The target is UPF0235 protein DCQ77_11960 from Betaproteobacteria.

Target sequence: MQFEPEQARILLYVQPGASSSEIVGLHDGALKLRVAAAAVDGKANTMVCHLIADAFALPRRCVKITVGAKSRRKTIIITPLDGEAAQKLEEMGKRYDKSS

Starting nanobody, numbered sequentially along its chain: QVQLVESGGGLVQAGGSLRLSCAASESISSFAAMGWFRQAPGPEREFVATIMISIGISYYRNSVKGRFTISRDNAKNTVYLQMNNMKPEDTAVYYCAAKRGYDGLRGRGYDYWGQGTQVTVSS

Predicted complex (target, then binder):
Amino acid sequence: MQFEPEQARILLYVQPGASSSEIVGLHDGALKLRVAAAAVDGKANTMVCHLIADAFALPRRCVKITVGAKSRRKTIIITPLDGEAAQKLEEMGKRYDKSS
Amino acid sequence: QVQLVESGGGLVQAGGSLRLSCAASESISSFAAMGWFRQAPGPEREFVATIMISIGISYYRNSVKGRFTISRDNAKNTVYLQMNNMKPEDTAVYYCAAKRGYDGLRGRGYDYWGQGTQVTVSS
């Protein structure tokens, strides 16, 4: 029997005030993002959700910050999670597997 | 040879909490993912949650989202399942599993399994 559709949870480290918005690697086991928004909570948080949604070809409404809205360390949830998005997340995990 | 040892199972009242642990006999960094599966009376083992060890992205069965959290502690070679607001339908034997490949992290291809720990939720 196959498993049901699911949600994904991603730990982030977010660096605001950058020149551009991008996923840049890992920071202490979390996915590191730079965002081109001031460290004002609402704007940086919106940019984070949009960057993740766009990177994984998700509707923006599917990406929500659940923990750490006022912190550089944030937790986001992606729900609902479809197979294409799940595959893109698996590819990202593989990309950052192991140190050199 | 890989050994996975579950602990933390037991009896809990509905609405209560339990925390399961899965200790690995080797560095968990060697795995692509570790996860929790459960088997209630019935024919099939079901997916509960999994975590990619490298990047910490976790996946959940819909029925446990918001109630269960999987986490990892690489220094202790341990993965945890925090189970909150438990319901009688969560009653099952819970198995820890691990795999080295990235394909199908929510399904097939888990190569290493623990012995299971019973979780019982009374109403």
């Amino acid at each position: 029997m196959q498993f049901e559709p699911e949600q994904a949870r991603i730990l982030l480290y977010v660096q605001p005030g950058a020149s551009s918005s991008e996923i840049v690697g890992l920071h202490d086991g979390a996915l590191k993002l730079r965002v081109a928004a001031a460290a004002v909570d609402g704007k940086a948080n919106t940019m984070v959700c949009h960057l993740i949604a766009d990177a994984f070809a998700l509707p923006r409404r599917c990406v929500k910050i659940t923990v750490g809205a006022k912190s550089r360390r944030k937790t986001i949830i992606i729900t609902p999670l479809d197979g294409e998005a799940a595959q893109k997340l698996e590819e990202m995990g593989k990309r950052y597997d192991k140190s050199s | 040879q890989v050994q996975l040892v579950e602990s933390g199972g037991g009896l809990v009242q509905a609405g209560g909490s339990l925390r399961l642990s899965c200790a690995a006999s080797e560095s968990i960094s060697s795995f692509a993912a570790m996860g929790w599966f459960r088997q209630a009376p019935g024919p099939e083992r079901e997916f509960v949650a999994t975590i990619m060890i490298s990047i910490g992205i976790s996946y959940y069965r819909n029925s446990v989202k918001g109630r269960f959290t999987i986490s990892r502690d690489n220094a202790k070679n341990t993965v945890y399942l925090q189970m909150n607001n438990m319901k009688p339908e969560d009653t099952a034997v819970y198995y820890c599993a691990a795999k080295r490949g990235y394909d199908g992290l929510r399904g097939r291809g888990y190569d290493y399994w623990g012995q299971g720990t019973q979780v019982t939720v009374s109403s």

Every structure and binding outcome here is computed, and none has been measured.

Assuming the I57P variant were built, would it bind the target better than the starting nanobody? Probably not; it is predicted to fall far short. In the binder's CDR2, Ile57 rests against target Ile10 and Leu89, while its neighbour Ser58 pairs backbones with target Arg9. With proline, no reliable complex emerges. Proline restricts the backbone and lacks an amide hydrogen, so it probably distorts this strand-like pairing.

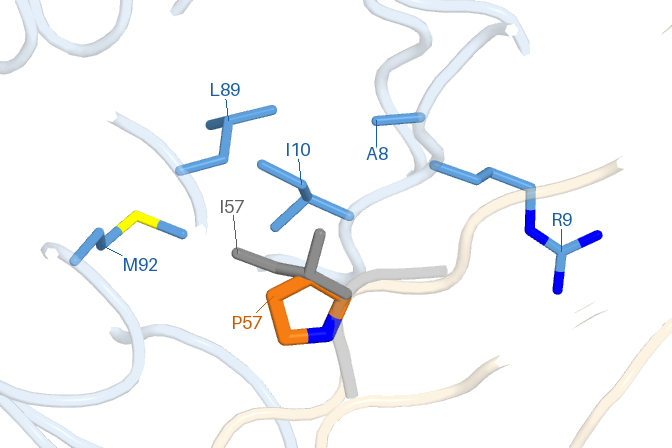
I57P beside target Arg9, Ile10 and Leu89, with the old side chain in gray, the new one in orange and target residues in blue. Only one of the repeated predictions is pictured each time, with dashes for its possible hydrogen bonds; the text follows the consensus of the predictions, so the two can differ.

How does I55E alter the way the binder recognises the target? Predicted recognition worsens sharply. Ile55 of CDR2 nestles among target Leu26, Met92, Gly93 and Tyr96, whereas the glutamate variant cannot be placed with confidence. Burying a negative charge in this largely nonpolar patch is the likely problem.

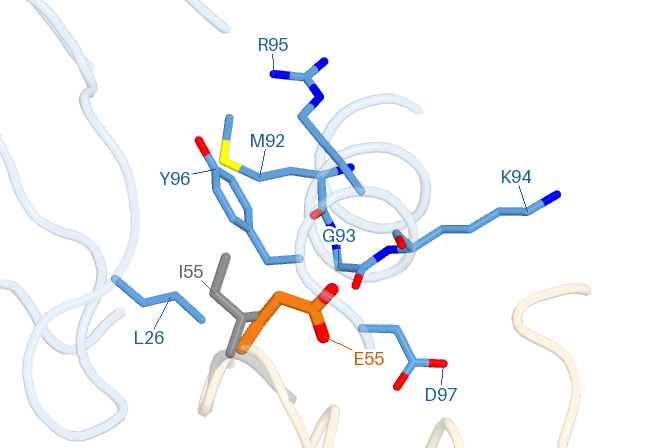
I55E laid onto the parent's pose, near target Leu26, Met92, Gly93 and Tyr96.

Is binding to the target preserved in the I57G variant? No, it is predicted to be greatly reduced. Glycine removes the side chain that meets target Ile10 and Leu89, and the binder's position becomes uncertain. Lost hydrophobic contact and a floppier CDR2 backbone could both contribute.

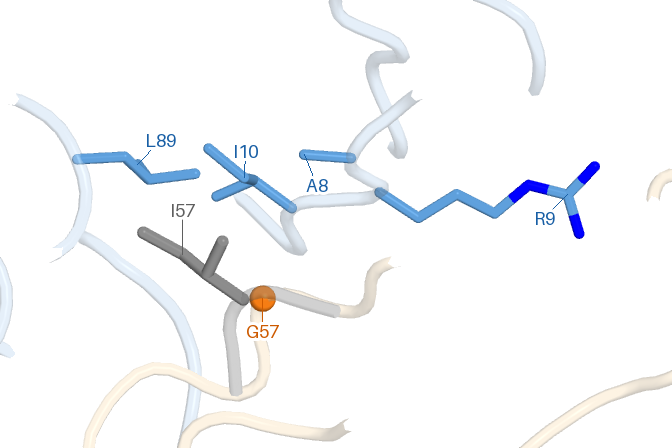
I57G with target Ala8, Arg9, Ile10 and Leu89.

In which direction does Y102F push predicted binding? Downward. Tyr102 of CDR3 lies along target Gly93, Lys94 and Asp97, and forms a hydrogen bond with that aspartate. Phenylalanine keeps the ring but lacks the hydroxyl, which suggests that the bond matters, although the variant gives no dependable structure in which to check.

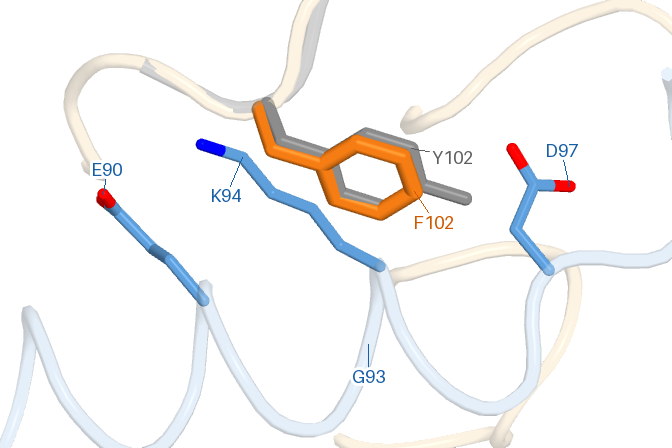
Y102F with target Glu90, Gly93, Lys94 and Asp97.

Does S29R leave binding unchanged? Yes, the prediction is about the same. Ser29 of CDR1 only grazes target Asp97, and arginine merely brushes that residue and target Lys98. Elsewhere, binder Arg106 gains contact with target Phe3, while binder Lys65 loses its hydrogen bond to target Thr79. Position 29 seems too peripheral to matter much, and the mutation is not kept.

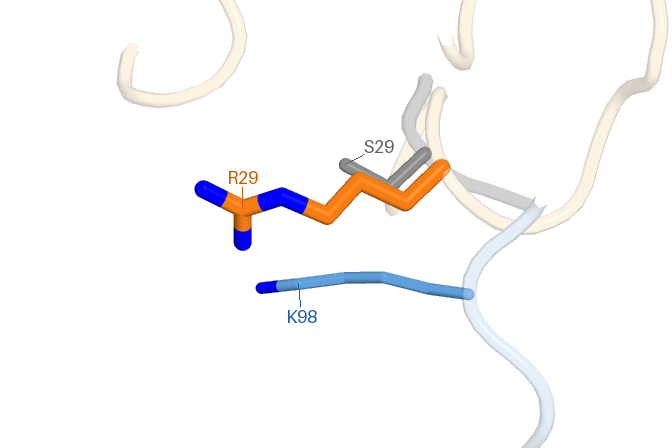
S29R near target Lys98.

Would the Y102S variant, if built, beat the parent sequence at binding the target? Probably not; it is expected to do far worse. Serine is too short to cover target Gly93, Lys94 and Asp97 as tyrosine does, and no convincing bound arrangement appears. Since the drop exceeds that with phenylalanine, the ring probably contributes in its own right.

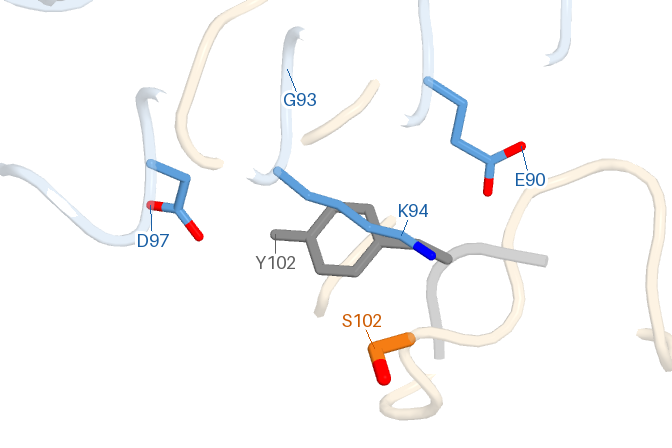
Y102S with target Glu90, Gly93, Lys94 and Asp97.

How do S58T and G107L together alter recognition of the target? Modelled recognition worsens. In the parent sequence, Ser58 of CDR2 bonds through its backbone to target Arg9, and Gly107 of CDR3 just reaches target Phe3. Both mutations add bulk, but the resulting complex is too uncertain to interpret, and this variant cannot separate their effects.

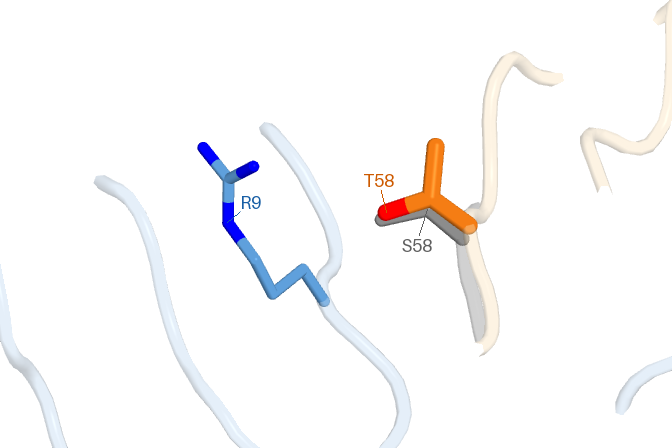
S58T beside target Arg9.

Is binding preserved in the K99R variant? It is predicted to be preserved and improved. Neither lysine nor arginine at this CDR3 position holds a steady contact with the target, so direct contacts do not explain the gain. In the binder's framework, Phe47 now meets target Pro5, and Tyr60 gains a backbone hydrogen bond with target Glu6 while losing its packing against target Gln7. Arginine may subtly change how the binder sits. K99R joins the parent sequence.

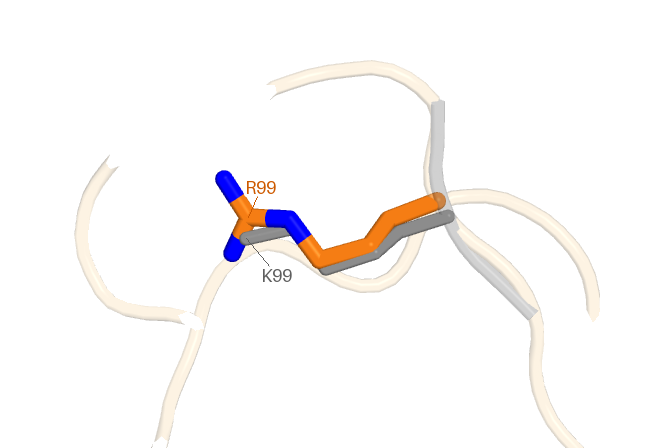
K99R, with no target residue close enough to be drawn.

In which direction do M52L and R106L together push binding? Upward, by prediction. Met52 of CDR2 touches target Leu89, Glu90 and Gly93, of which leucine retains only Glu90. In the current parent, Arg106 of CDR3 forms salt bridges with target Glu4 and Glu90 and leans on Pro5 and Ala86, whereas its replacement only skims target Phe3.

Target Glu90 also changes partners. It gains a salt bridge with binder Arg99, a hydrogen bond with binder Tyr59 and contact with binder Tyr102, and it parts from binder Leu105. Tyr102 meanwhile loses a hydrogen bond to the backbone of target Gly93. The rearrangement around the glutamate may explain the gain, but neither mutation can be credited alone. Both are carried forward.

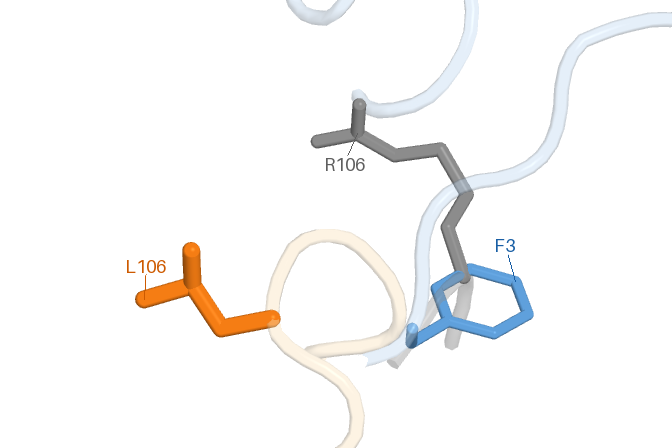
R106L near target Phe3, with the old binder laid onto the new pose.

Does G56A leave binding unchanged? No, predicted binding goes up. Gly56 of CDR2 makes only glancing contact with target Arg9. Alanine sits against target Leu11 and forms backbone hydrogen bonds with Leu11 and Gly29. A less flexible residue plausibly steadies the backbone for this pairing, outweighing the contacts lost between binder Leu52 and target Glu90 and between binder Ile55 and target Met92 and Gly93. G56A is kept.

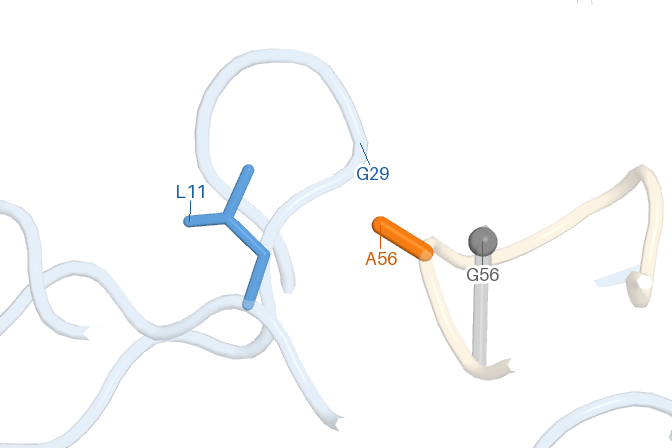
G56A with target Leu11 and Gly29.

Assuming a variant with I57V and L106H were built, would it beat the parent sequence? Probably not; they are predicted to be even. Valine maintains isoleucine's contacts with target Ile10 and Leu89. Binder Leu106, which in this parent has settled against target Phe3, Pro5, Ala86 and Glu90, gives way to a histidine with no lasting contact. Binder Ile55 regains target Met92 and Gly93 but leaves Leu31. The mutations may each be tolerated or may offset one another, and neither is kept.

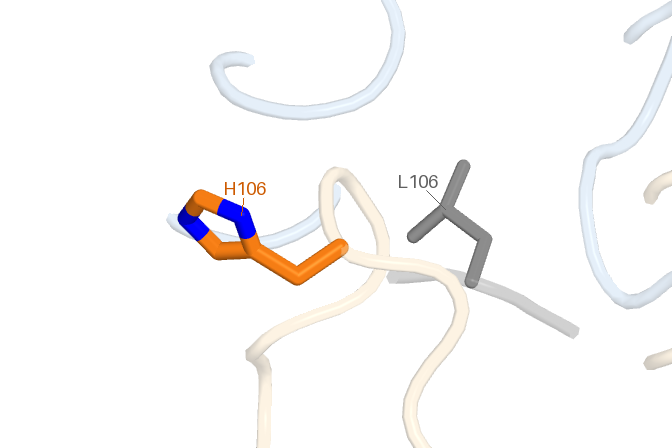
L106H, with the old binder laid onto the new pose and no target residue near enough to draw.

How does I57L alter the way the binder recognises the target? Predicted recognition becomes much worse. Leucine still touches target Ile10 and Leu89, so its partners do not explain the drop. Elsewhere, binder Leu106 loses target Pro5 and Ala86, binder Ile55 trades target Leu31 for Met92 and Gly93, and binder Leu52 regains target Glu90. Shape may be the answer: isoleucine and valine branch at the beta carbon and favor an extended strand more than leucine, glycine or proline do.

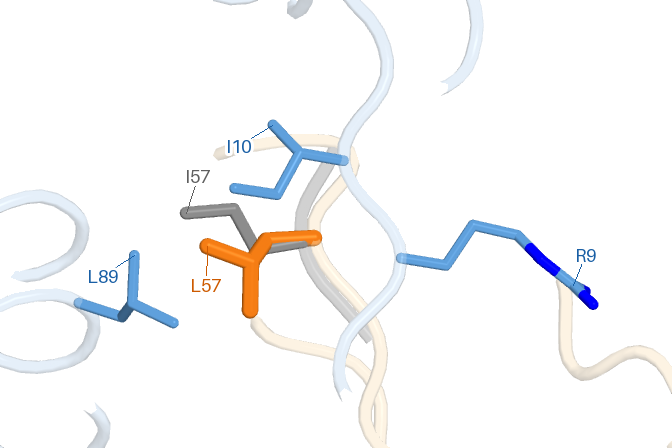
I57L with target Arg9, Ile10 and Leu89.

Is binding preserved when G107L is made alone? No, it is predicted to be reduced. Leucine turns glycine's faint contact with target Phe3 into a full one, but binder Tyr59 loses its hydrogen bond to target Glu90. CDR3 may need glycine's small size or flexibility here, which would also fit the earlier decline with S58T and G107L.

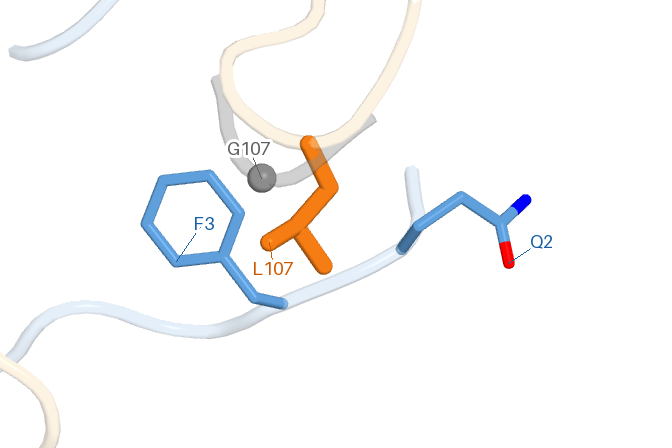
G107L beside target Gln2 and Phe3.

In which direction does L52I push computed binding? Steeply downward. Binder Leu52 lies at the fringe of target Leu89, Glu90 and Gly93. Isoleucine engages Glu90 more fully, while binder Leu106 loses contact with target Pro5 and Glu90. Branching close to the backbone may disturb the neighbouring side chains, though these modest changes hardly account for so large a drop.

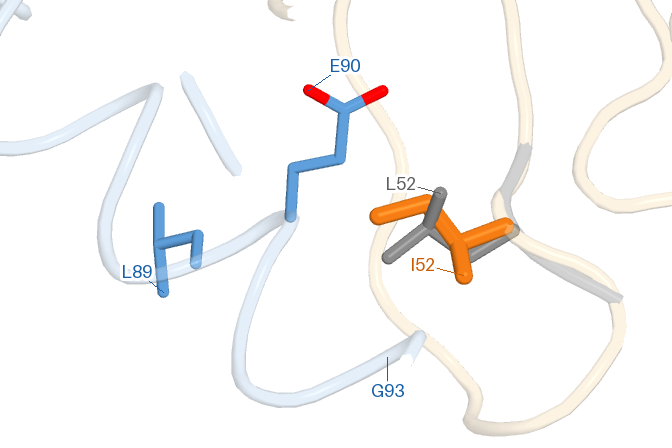
L52I with target Leu89, Glu90 and Gly93.

Does Y102S leave binding unchanged in the current parent sequence? No, predicted binding again goes far down. In place of tyrosine's hold on target Gly93, Lys94 and Asp97, serine scarcely reaches target Glu90 and Lys94. Binder Ser54 shifts its hydrogen bond from target Gly93 to Asp97, binder Ile55 leaves target Tyr96, and binder Tyr59 loses its bond to target Glu90. New contacts from binder Leu52 and Tyr59 do not compensate, suggesting that the ring also supports the surrounding interface.

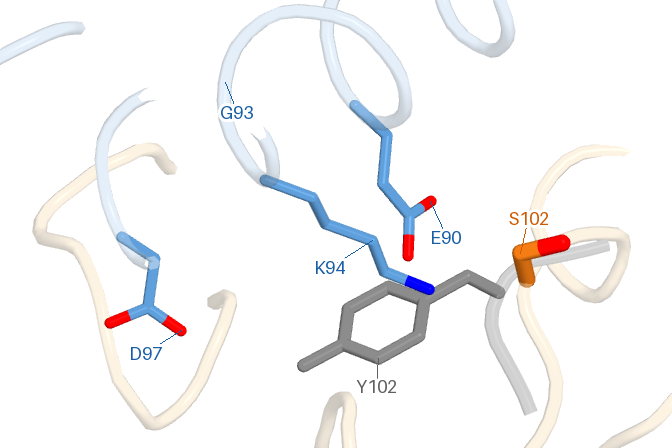
Y102S in the updated parent, with target Glu90, Gly93, Lys94 and Asp97.

If Y102F were built on this parent sequence, would it bind the target better? Probably not; it is predicted to fall short. Phenylalanine still lies along target Gly93, Lys94 and Asp97, but the hydrogen bond to Asp97 is gone. Binder Ser54 and Ile55 lose contact with target Asp97 and Tyr96 respectively, and binder Leu105 replaces Leu106 against target Ala86. The loss is again milder than with serine, implying that both ring and hydroxyl count.

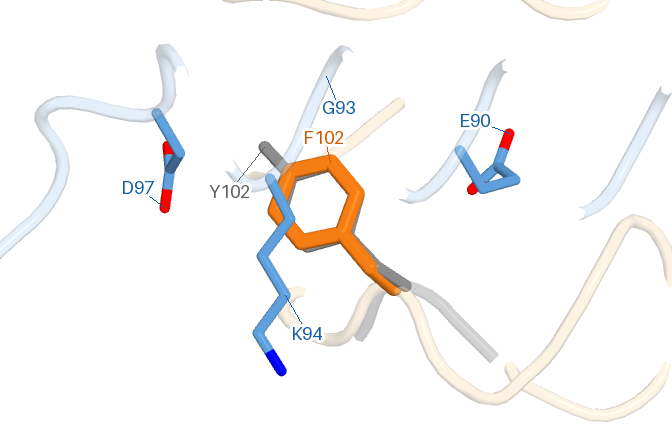
Y102F in the updated parent, with target Glu90, Gly93, Lys94 and Asp97.

How does L105G alter recognition of the target? Modelled recognition is essentially unchanged. Leu105 of CDR3 only brushes target Phe3, and glycine makes no stable contact, while binder Asn62 gains a hydrogen bond to target Glu6. The leucine side chain appears dispensable, but removing it brings no advantage, so the parent sequence stands.

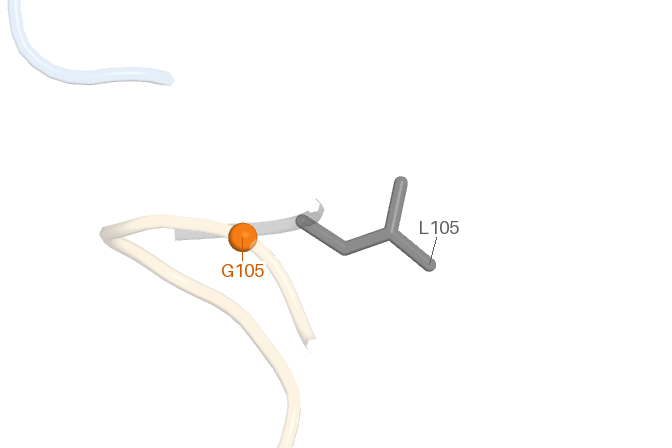
L105G, with no target residue within drawing distance.

Is binding to the target preserved in the A56M variant? Yes, it is predicted to be essentially preserved. Methionine retains alanine's backbone hydrogen bonds with target Leu11 and Gly29 and extends its packing from Leu11 to Gly29, while binder Phe37 picks up target Phe3. The backbone pairing seems to matter more than side-chain length, and alanine stays.

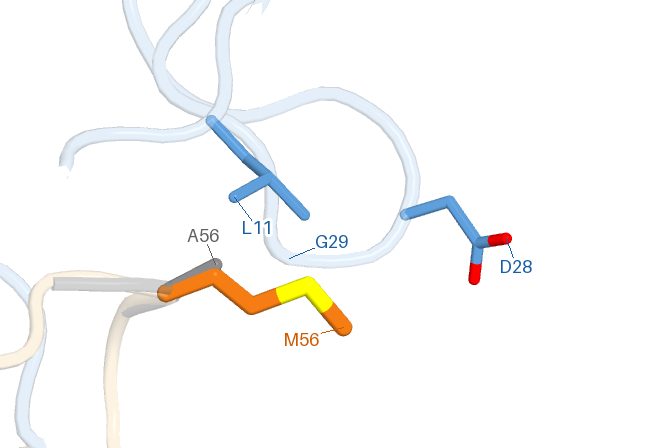
A56M with target Leu11, Asp28 and Gly29.

The best design overall carries M52L, G56A, K99R and R106L. It is predicted to bind far better than the starting nanobody, and its interface is modelled with confidence.

Final sequence: QVQLVESGGGLVQAGGSLRLSCAASESISSFAAMGWFRQAPGPEREFVATILISIAISYYRNSVKGRFTISRDNAKNTVYLQMNNMKPEDTAVYYCAARRGYDGLLGRGYDYWGQGTQVTVSS

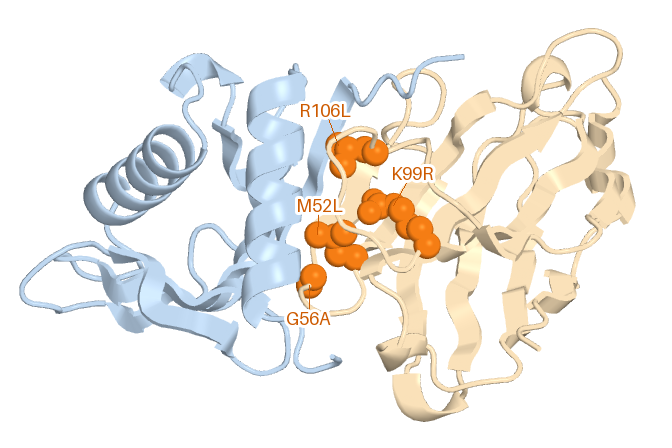
The whole final complex, with the target in pale blue, the binder in pale orange and the side chains that differ from the start as orange spheres.

The predictions favor a binder that pairs its CDR2 and adjoining framework with the target's backbone: binder Ala56 with target Leu11 and Gly29, Ser58 with target Arg9, and Tyr60 with target Glu6 and Gln7. At binder position 56, alanine does better than glycine, and methinine offers no further gain. Hydrophobic side chains flank this pairing, with binder Ile55 among target Leu26, Leu31 and Tyr96, and a beta-branched residue at 57 against target Ile10 and Leu89. Isoleucine serves at 57, and valine appears tolerated, though it is tested only alongside another mutation.

Along the target's helix, the predictions favor tyrosine at binder position 102, with its ring over target Gly93 and Lys94 and a hydrogen bond to target Asp97. In the best design, binder Tyr59 and Arg99 give target Glu90 its polar partners. Leucines at binder positions 52 and 106 are favored as a pair, the latter reaching target Phe3, Pro5, Ala86 and Glu90. Binder positions 29 and 105 seem to matter little.

The predictions argue against a negative charge at binder position 55, proline, glycine or leucine at 57, isoleucine at 52, a bulky leucine at 107, and removing the hydroxyl or the ring of Tyr102.